User: The target is a DUF3658 domain-containing protein from Pseudomonadota.

Target sequence: MSSTDALDNFILDAVDSSWQKVAMVVAKAITDQGLEFPKSEDDAEFVASRIRLLVQAGHLEAAGDVSNWRFSEIRRAAISAGAA

Starting nanobody, numbered sequentially: EVQLLESGGGLVQPGGSLRLSCAASGRTSSILLQGWFRQAPGKGREFVATIIVAFGLPYYGDSVKGRFTISRDNSKNTAYLQMNSLRAEDTAVYYCAALRDDSGSLVNEDAYYYWGQGTQVTVSS

Predicted structure:
């Protein structure tokens, strides 16, 4: 399993339908001993970039500006982007 | 396991300042949050401040924003609460609390698994 796939799955498993602080999800991911991160990047910014992509793909919903991840929240999107 | 040792409480006049310390020991490497709650007589515990340890990212209760500052010295596993512009309403027992690898809301006391013994802060003229 690639490290990107493992991280994306970790994020999706950590986030449920309730609003959660992005910064908490990032903190959990970077302290998880089973995840690998690019050595040349800031781990927190890498996780935040994956979260933004999951929002763009319709798997997560965001509240606040997700590019300012220290002050925003996420939750699982209800279902595929085709709802509504 | 994590142990939290609080210090720095005392008696201070309104408008004064006080600095609380909370030293964590034991298995501290995966502490996600470290912060304070307070309990005034006859009231429930109120969220004061917490810090996301990995980022040094603070969050504050509405009643203390702009007056209190939380920080952490990660080399000592010690959090500090600088309390300025103290008011009689700040009188309470202040409890250090920590969360390790668990789900939960950072403002909700039920999320915090480890607790210090409490230290009294009294603001009196």
């Amino acid at each position: 399993m690639s490290s990107t796939d493992a991280l994306d799955n970790f994020i999706l498993d950590a986030v449920d339908s309730s609003w959660q602080k992005v910064a908490m999800v990032v903190a959990k991911a970077i302290t998880d001993q089973g995840l690998e991160f690019p050595k040349s990047e800031d781990d927190a910014e890498f996780v935040a970039s994956r979260i933004r992509l999951l929002v763009q793909a319709g798997h997560l919903e965001a509240a606040g500006d997700v590019s300012n991840w220290r002050f925003s929240e996420i939750r699982r999107a209800a279902i595929s982007a085709g709802a509504a | 396991e994590v142990q939290l040792l609080e210090s720095g409480g005392g008696l201070v006049q309104p408008g004064g300042s006080l600095r609380l310390s909370c030293a964590a020991s034991g298995r501290t490497s995966s502490i996600l949050l470290q912060g304070w709650f307070r309990q005034a007589p006859g009231k429930g515990r109120e969220f004061v401040a917490t810090i996301i340890v990995a980022f040094g990212l603070p969050y504050y209760g509405d009643s203390v924003k702009g007056r209190f500052t939380i920080s952490r010295d990660n080399s000592k596993n010690t959090a500090y609460l600088q309390m300025n512009s103290l008011r009689a309403e700040d009188t309470a027992v202040y409890y250090c609390a920590a969360l390790r690898d668990d789900s939960g809301s950072l403002v909700n006391e039920d999320a915090y698994y480890y607790w210090g013994q409490g230290t009294q802060v009294t603001v009196s003229s």

Expert: Every structure and binding outcome here is computed, and none is measured.

User: Do I52A in the binder's CDR2 and D101L in its CDR3 make it less effective at binding?

Expert: Yes, it is predicted to be less effective. One mutation trims a hydrophobic side chain and the other removes a charge. Neither design docks convincingly, so contacts cannot explain the loss. The starting design remains the running best.

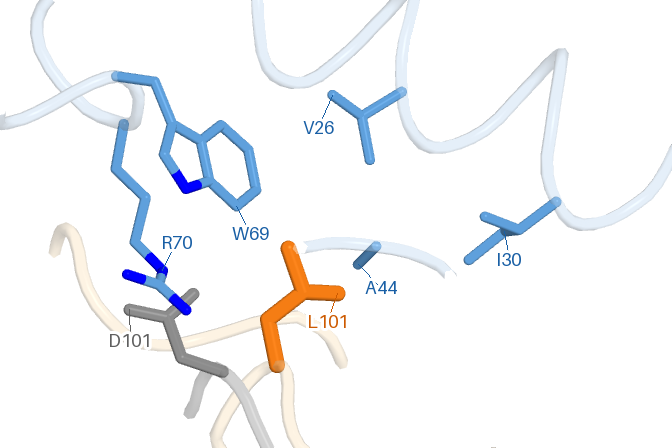
D101L near target V26, I30, A44, W69 and R70, with the old binder overlaid on the new pose (old side chain gray, new orange, target blue). Throughout, dashed lines are the polar contacts of just the one model drawn; the text follows the consensus of the predictions, so the two can differ.

User: Should L99G, in CDR3, be considered a gain-of-binding variant?

Expert: Yes, it gains predicted binding and becomes the running best. The binder now settles into a defined pose, although G99 makes no lasting contact. Less bulk or more backbone freedom may help CDR3 fit.

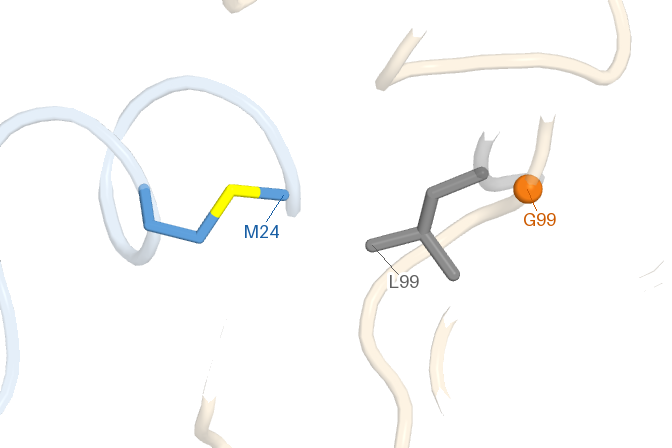
L99G with target M24.

User: Summarise the binding consequence of I52K and L57Y in CDR2 with G104K in CDR3.

Expert: Greatly reduced binding is predicted, with no reliable pose. Previously, I52 lies against target A23 and M24, L57 rests on target R70, and G104 grazes target Q20 and K28. Lysines may suit neither that hydrophobic patch nor the positive charge nearby, but no mutation can be blamed individually.

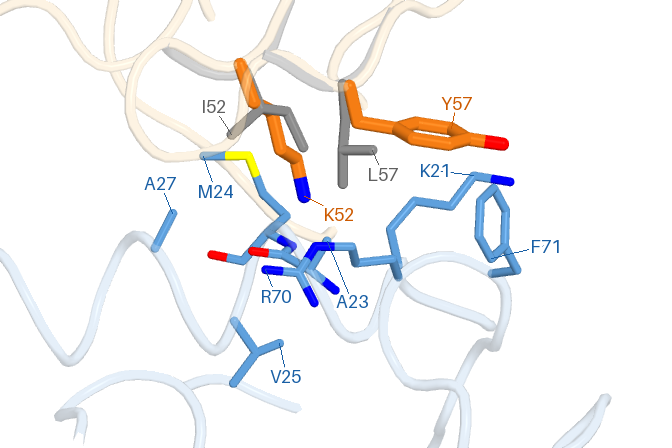
L57Y and I52K overlaid on the earlier pose, with target K21, A23, M24, V25, A27, R70 and F71.

User: Does the L57V, Y59Q, L106Y variant retain less affinity than the running best?

Expert: Yes, it retains less predicted affinity, and its placement becomes uncertain. In the running best, L57 meets target R70, while CDR2's Y59 leans on target K21 and CDR3's L106 brushes it. Valine and glutamine may cover the long hydrocarbon stems of those target residues less well.

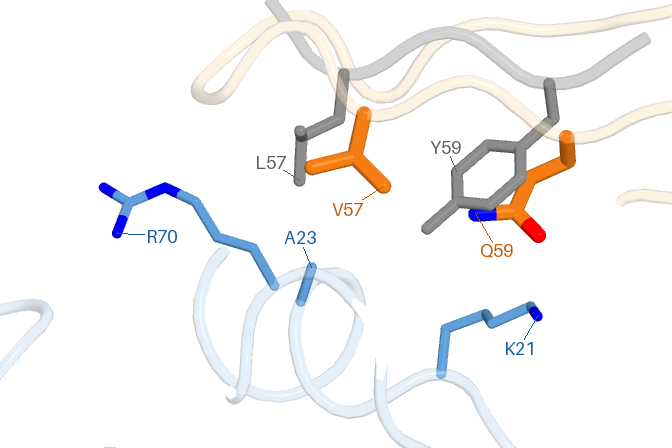
L57V and Y59Q with target K21, A23 and R70.

User: What's the likely effect of L57I and Y59R, plus R100K in CDR3?

Expert: Likely a loss in binding, with no dependable pose. The packing on target R70 and K21 is again at stake, along with R100's light touch on target M24, K28 and T31. Arginine at 59 could be repelled by K21, though its effect is not isolated.

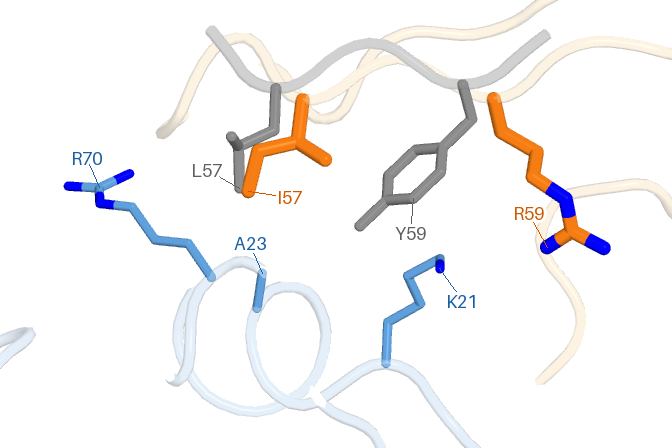
L57I and Y59R with target K21, A23 and R70.

User: Does I52Y alone weaken the binder?

Expert: Yes, it is predicted to bind less well. Tyrosine keeps isoleucine's contacts with target A23 and M24, reaches A27 and hydrogen-bonds to the M24 backbone. Binder Y59 also gains a hydrogen bond to the target R70 backbone. However, binder F55 loses target A44, so the larger ring may unseat its CDR2 neighbour. Extra contacts do not guarantee a better design.

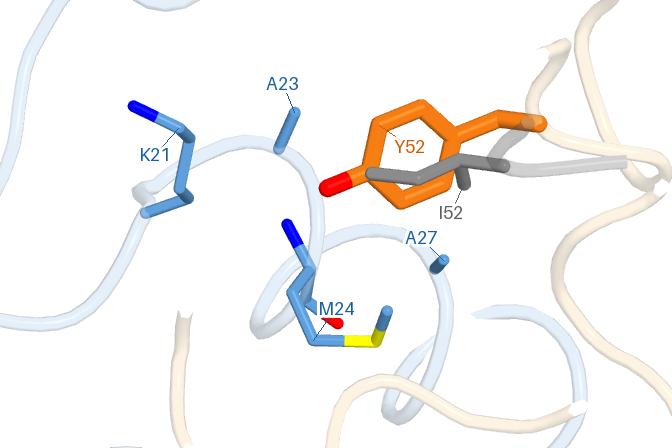
I52Y with target K21, A23, M24 and A27.

User: Should A54I in CDR2 with D101G count as a gain-of-binding variant?

Expert: Yes, the pair gains predicted binding and is carried forward. Where alanine only skims target A27 and I30, isoleucine packs against both and T31, plausibly covering more of that helix face. G101 gives up aspartate's contact with target M24 but keeps the backbone hydrogen bond to K28. Elsewhere, binder Y59 bonds to the target R70 backbone and F55 leaves target A23. Either mutation could account for the gain.

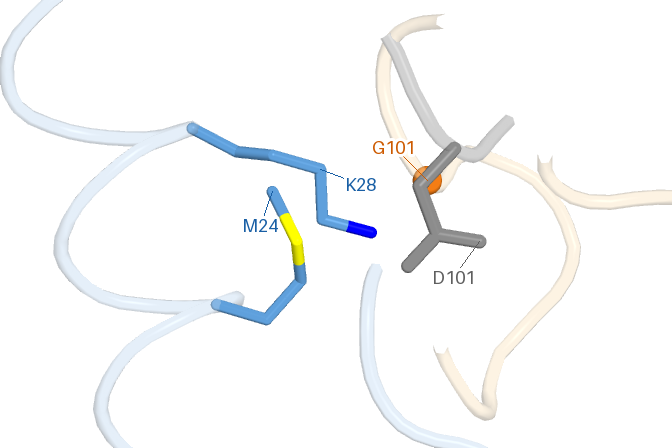
D101G with target M24 and K28.

User: Summarise what Y59E does to binding.

Expert: Predicted binding is essentially unaltered, so the running best keeps Y59. Glutamate trades packing on target K21 and the hydrogen bond to R70 for a salt bridge with K21, while binder F55 regains target A23. These exchanges appear to balance.

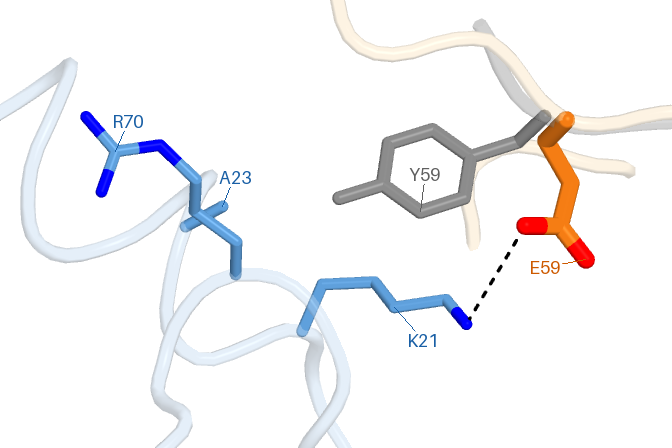
Y59E with target K21, A23 and R70.

User: Does L33F in CDR1, with I52W and R100Q, leave less affinity than the running best has?

Expert: Yes, far less in the prediction, and no clear pose survives. Beforehand, L33 and I52 both press on target M24, I52 also meets A23, and R100 lightly touches M24, K28 and T31. Two large rings may crowd M24, although R100Q could contribute too.

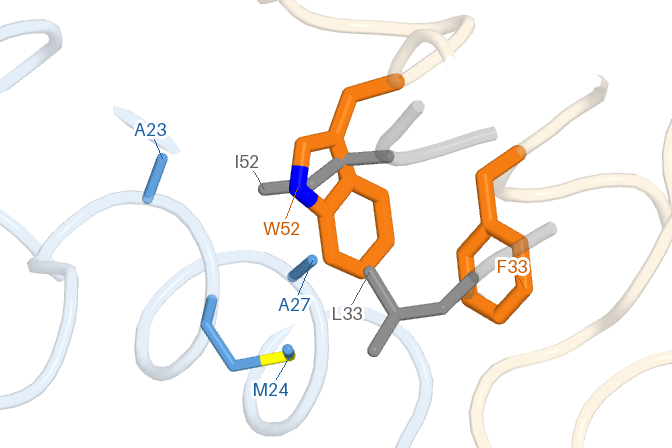
I52W and L33F with target A23, M24 and A27.

User: What's the likely effect of G56N in CDR2 with V107D and N108D in CDR3?

Expert: Likely a gain in binding, and all three join the running best. None of these positions holds a steady contact before or after, so contacts do not explain it. Added negative charge might complement target K21, K28 and R70 from a distance.

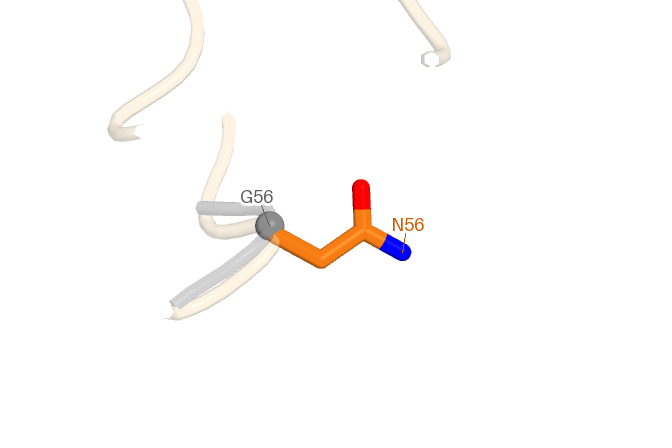
G56N, with no target residue close enough to draw.

User: Do L32Y in CDR1 and I54M and F55Y in CDR2 make the binder less effective?

Expert: Yes, much less effective by prediction, with no trustworthy pose. In the running best, L32 covers target M24, K28 and T31, I54 meets A27 and I30, and F55 nestles among V26, A27, I30, A44 and W69. That hydrophobic pocket may tolerate a hydroxyl poorly, but the three mutations cannot be separated.

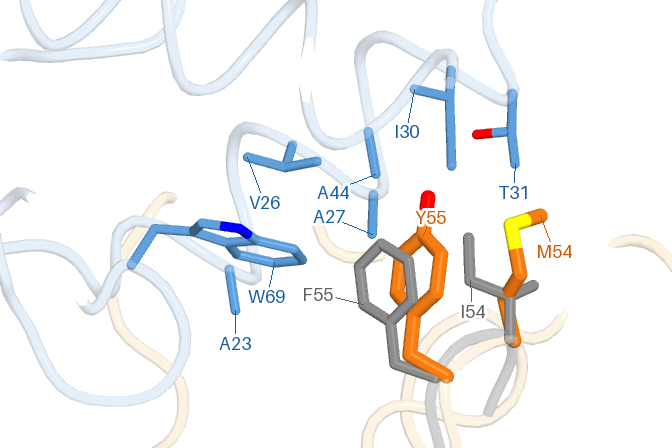
F55Y and I54M overlaid on the earlier pose, with target A23, V26, A27, I30, T31, A44 and W69.

User: Should Y113K, in CDR3, be considered a gain-of-binding variant?

Expert: No, it is predicted to be about neutral and is not kept. Neither tyrosine nor lysine steadily touches the target, which probably explains the tolerance.

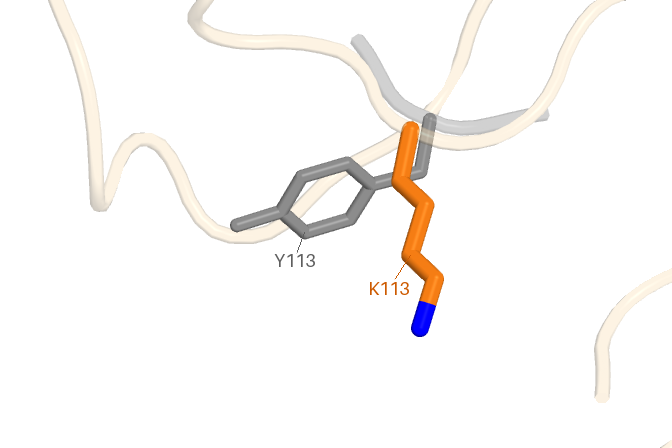
Y113K, with no target residue near enough to show.

User: Summarise the consequence of L33V, I54L and G104S.

Expert: Enhanced binding is predicted, giving a new running best. V33 still touches target M24, and L54 still covers A27 and I30. S104 packs against target Q20, where glycine has no stable contact. Elsewhere, binder S103 gains target Q20, F55 gains A23 and L57 gains F71, while L32 loses M24, I52 loses A23 and Y59 loses its bond to R70. The interface seems to reseat, with no single mutation clearly responsible.

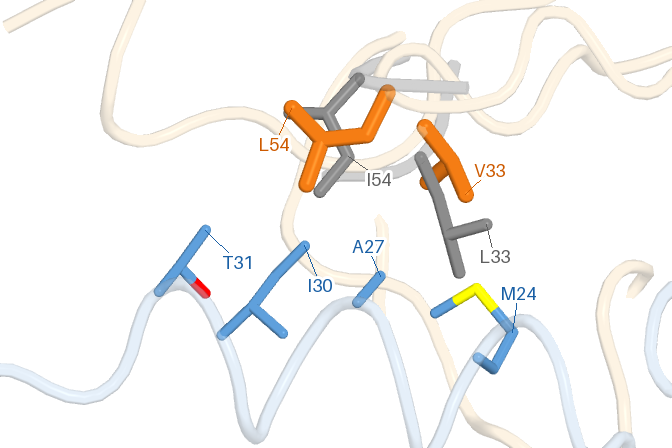
I54L and L33V with target M24, A27, I30 and T31.

User: Does V33F with S103D in CDR3 retain less affinity than the running best?

Expert: Yes, it retains far less predicted affinity. F33 still meets target M24, but D103 merely brushes K28, losing serine's packing on Q20 and its backbone-to-backbone hydrogen bond with K21. The L32, I52 and Y59 contacts just lost all return. Detaching this part of CDR3 may be the cost, though the bulkier F33 could also be responsible.

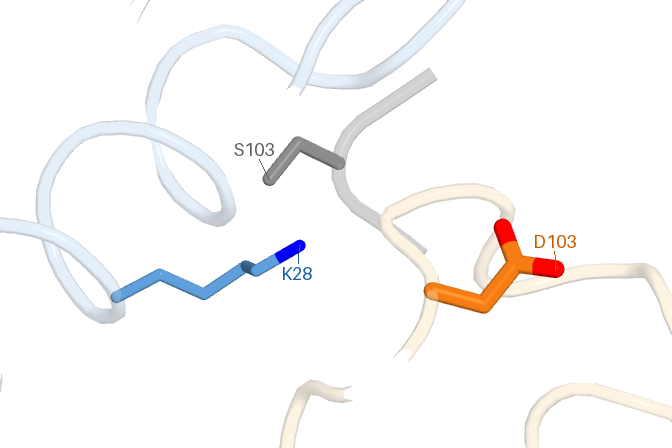
S103D with target K28, the old binder overlaid on the new pose.

User: What's the likely effect of L106K?

Expert: Likely a large loss in binding. Leucine packs against target K21 and M24, whereas lysine finds no steady contact and the pose shifts. Replacing a hydrophobic anchor with a positive charge beside K21 is a plausible cause.

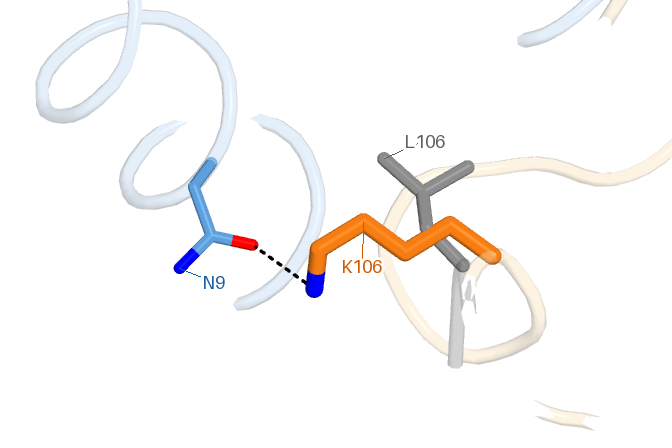
L106K with target N9, the old binder overlaid on the new pose.

User: Does L54P render the binder less effective?

Expert: No, it is predicted to be about equally effective, and L54 stays. Proline keeps target A27 but loses I30. That contact may be dispensable, or proline's rigidity may compensate.

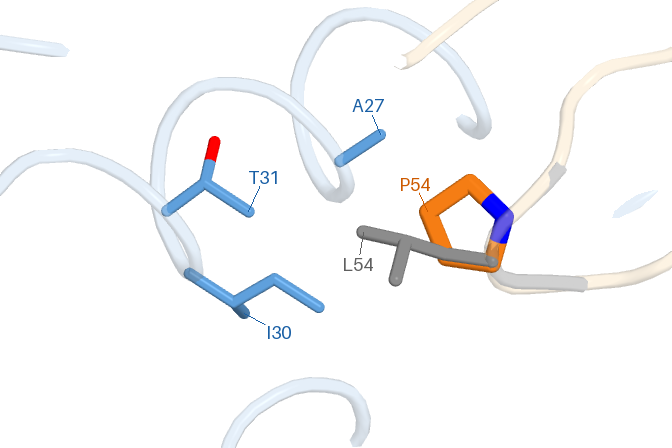
L54P with target A27, I30 and T31.

User: Which design is best overall?

Expert: The one carrying L33V, A54L, G56N, L99G, D101G, G104S, V107D and N108D. It has a confidently modelled interface and far better predicted binding than the start.

Final sequence: EVQLLESGGGLVQPGGSLRLSCAASGRTSSILVQGWFRQAPGKGREFVATIIVLFNLPYYGDSVKGRFTISRDNSKNTAYLQMNSLRAEDTAVYYCAAGRGDSSSLDDEDAYYYWGQGTQVTVSS

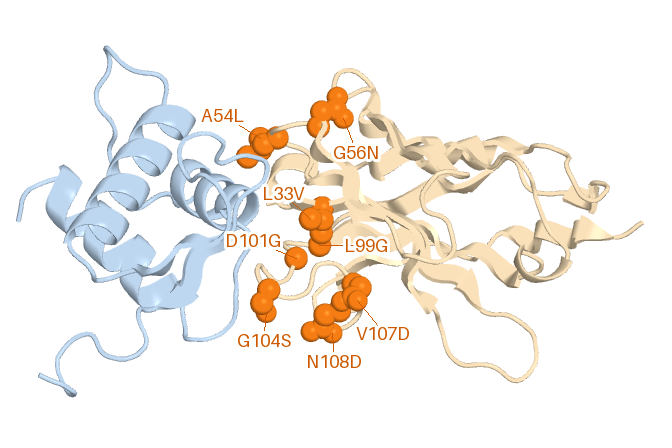
The final complex, target pale blue and binder pale orange, with side chains that differ from the start as orange spheres.

User: What does this target want from a binder?

Expert: The predictions favor hydrophobic coverage of the target helix bearing A23, M24, V26, A27 and I30. Binder F55 fills the pocket extending to target A44 and W69, with aliphatic side chains at 32, 33, 52 and 54 alongside, although proline also serves at 54. Binder L57 covers target R70 and F71, and either tyrosine or glutamate at 59 suits target K21.

In CDR3, they favor glycine at 99 and leucine at 106, against target K21 and M24. The best design also has serines at 103 and 104 against target Q20, and backbone hydrogen bonds from 101 to target K28 and from 103 to target K21.

The clearest things to avoid are tyrosine at 52 and lysine at 106. Other large rings around target M24, added positive charge at the interface and aspartate at 103 also look unfavorable, but appear only in combined mutations.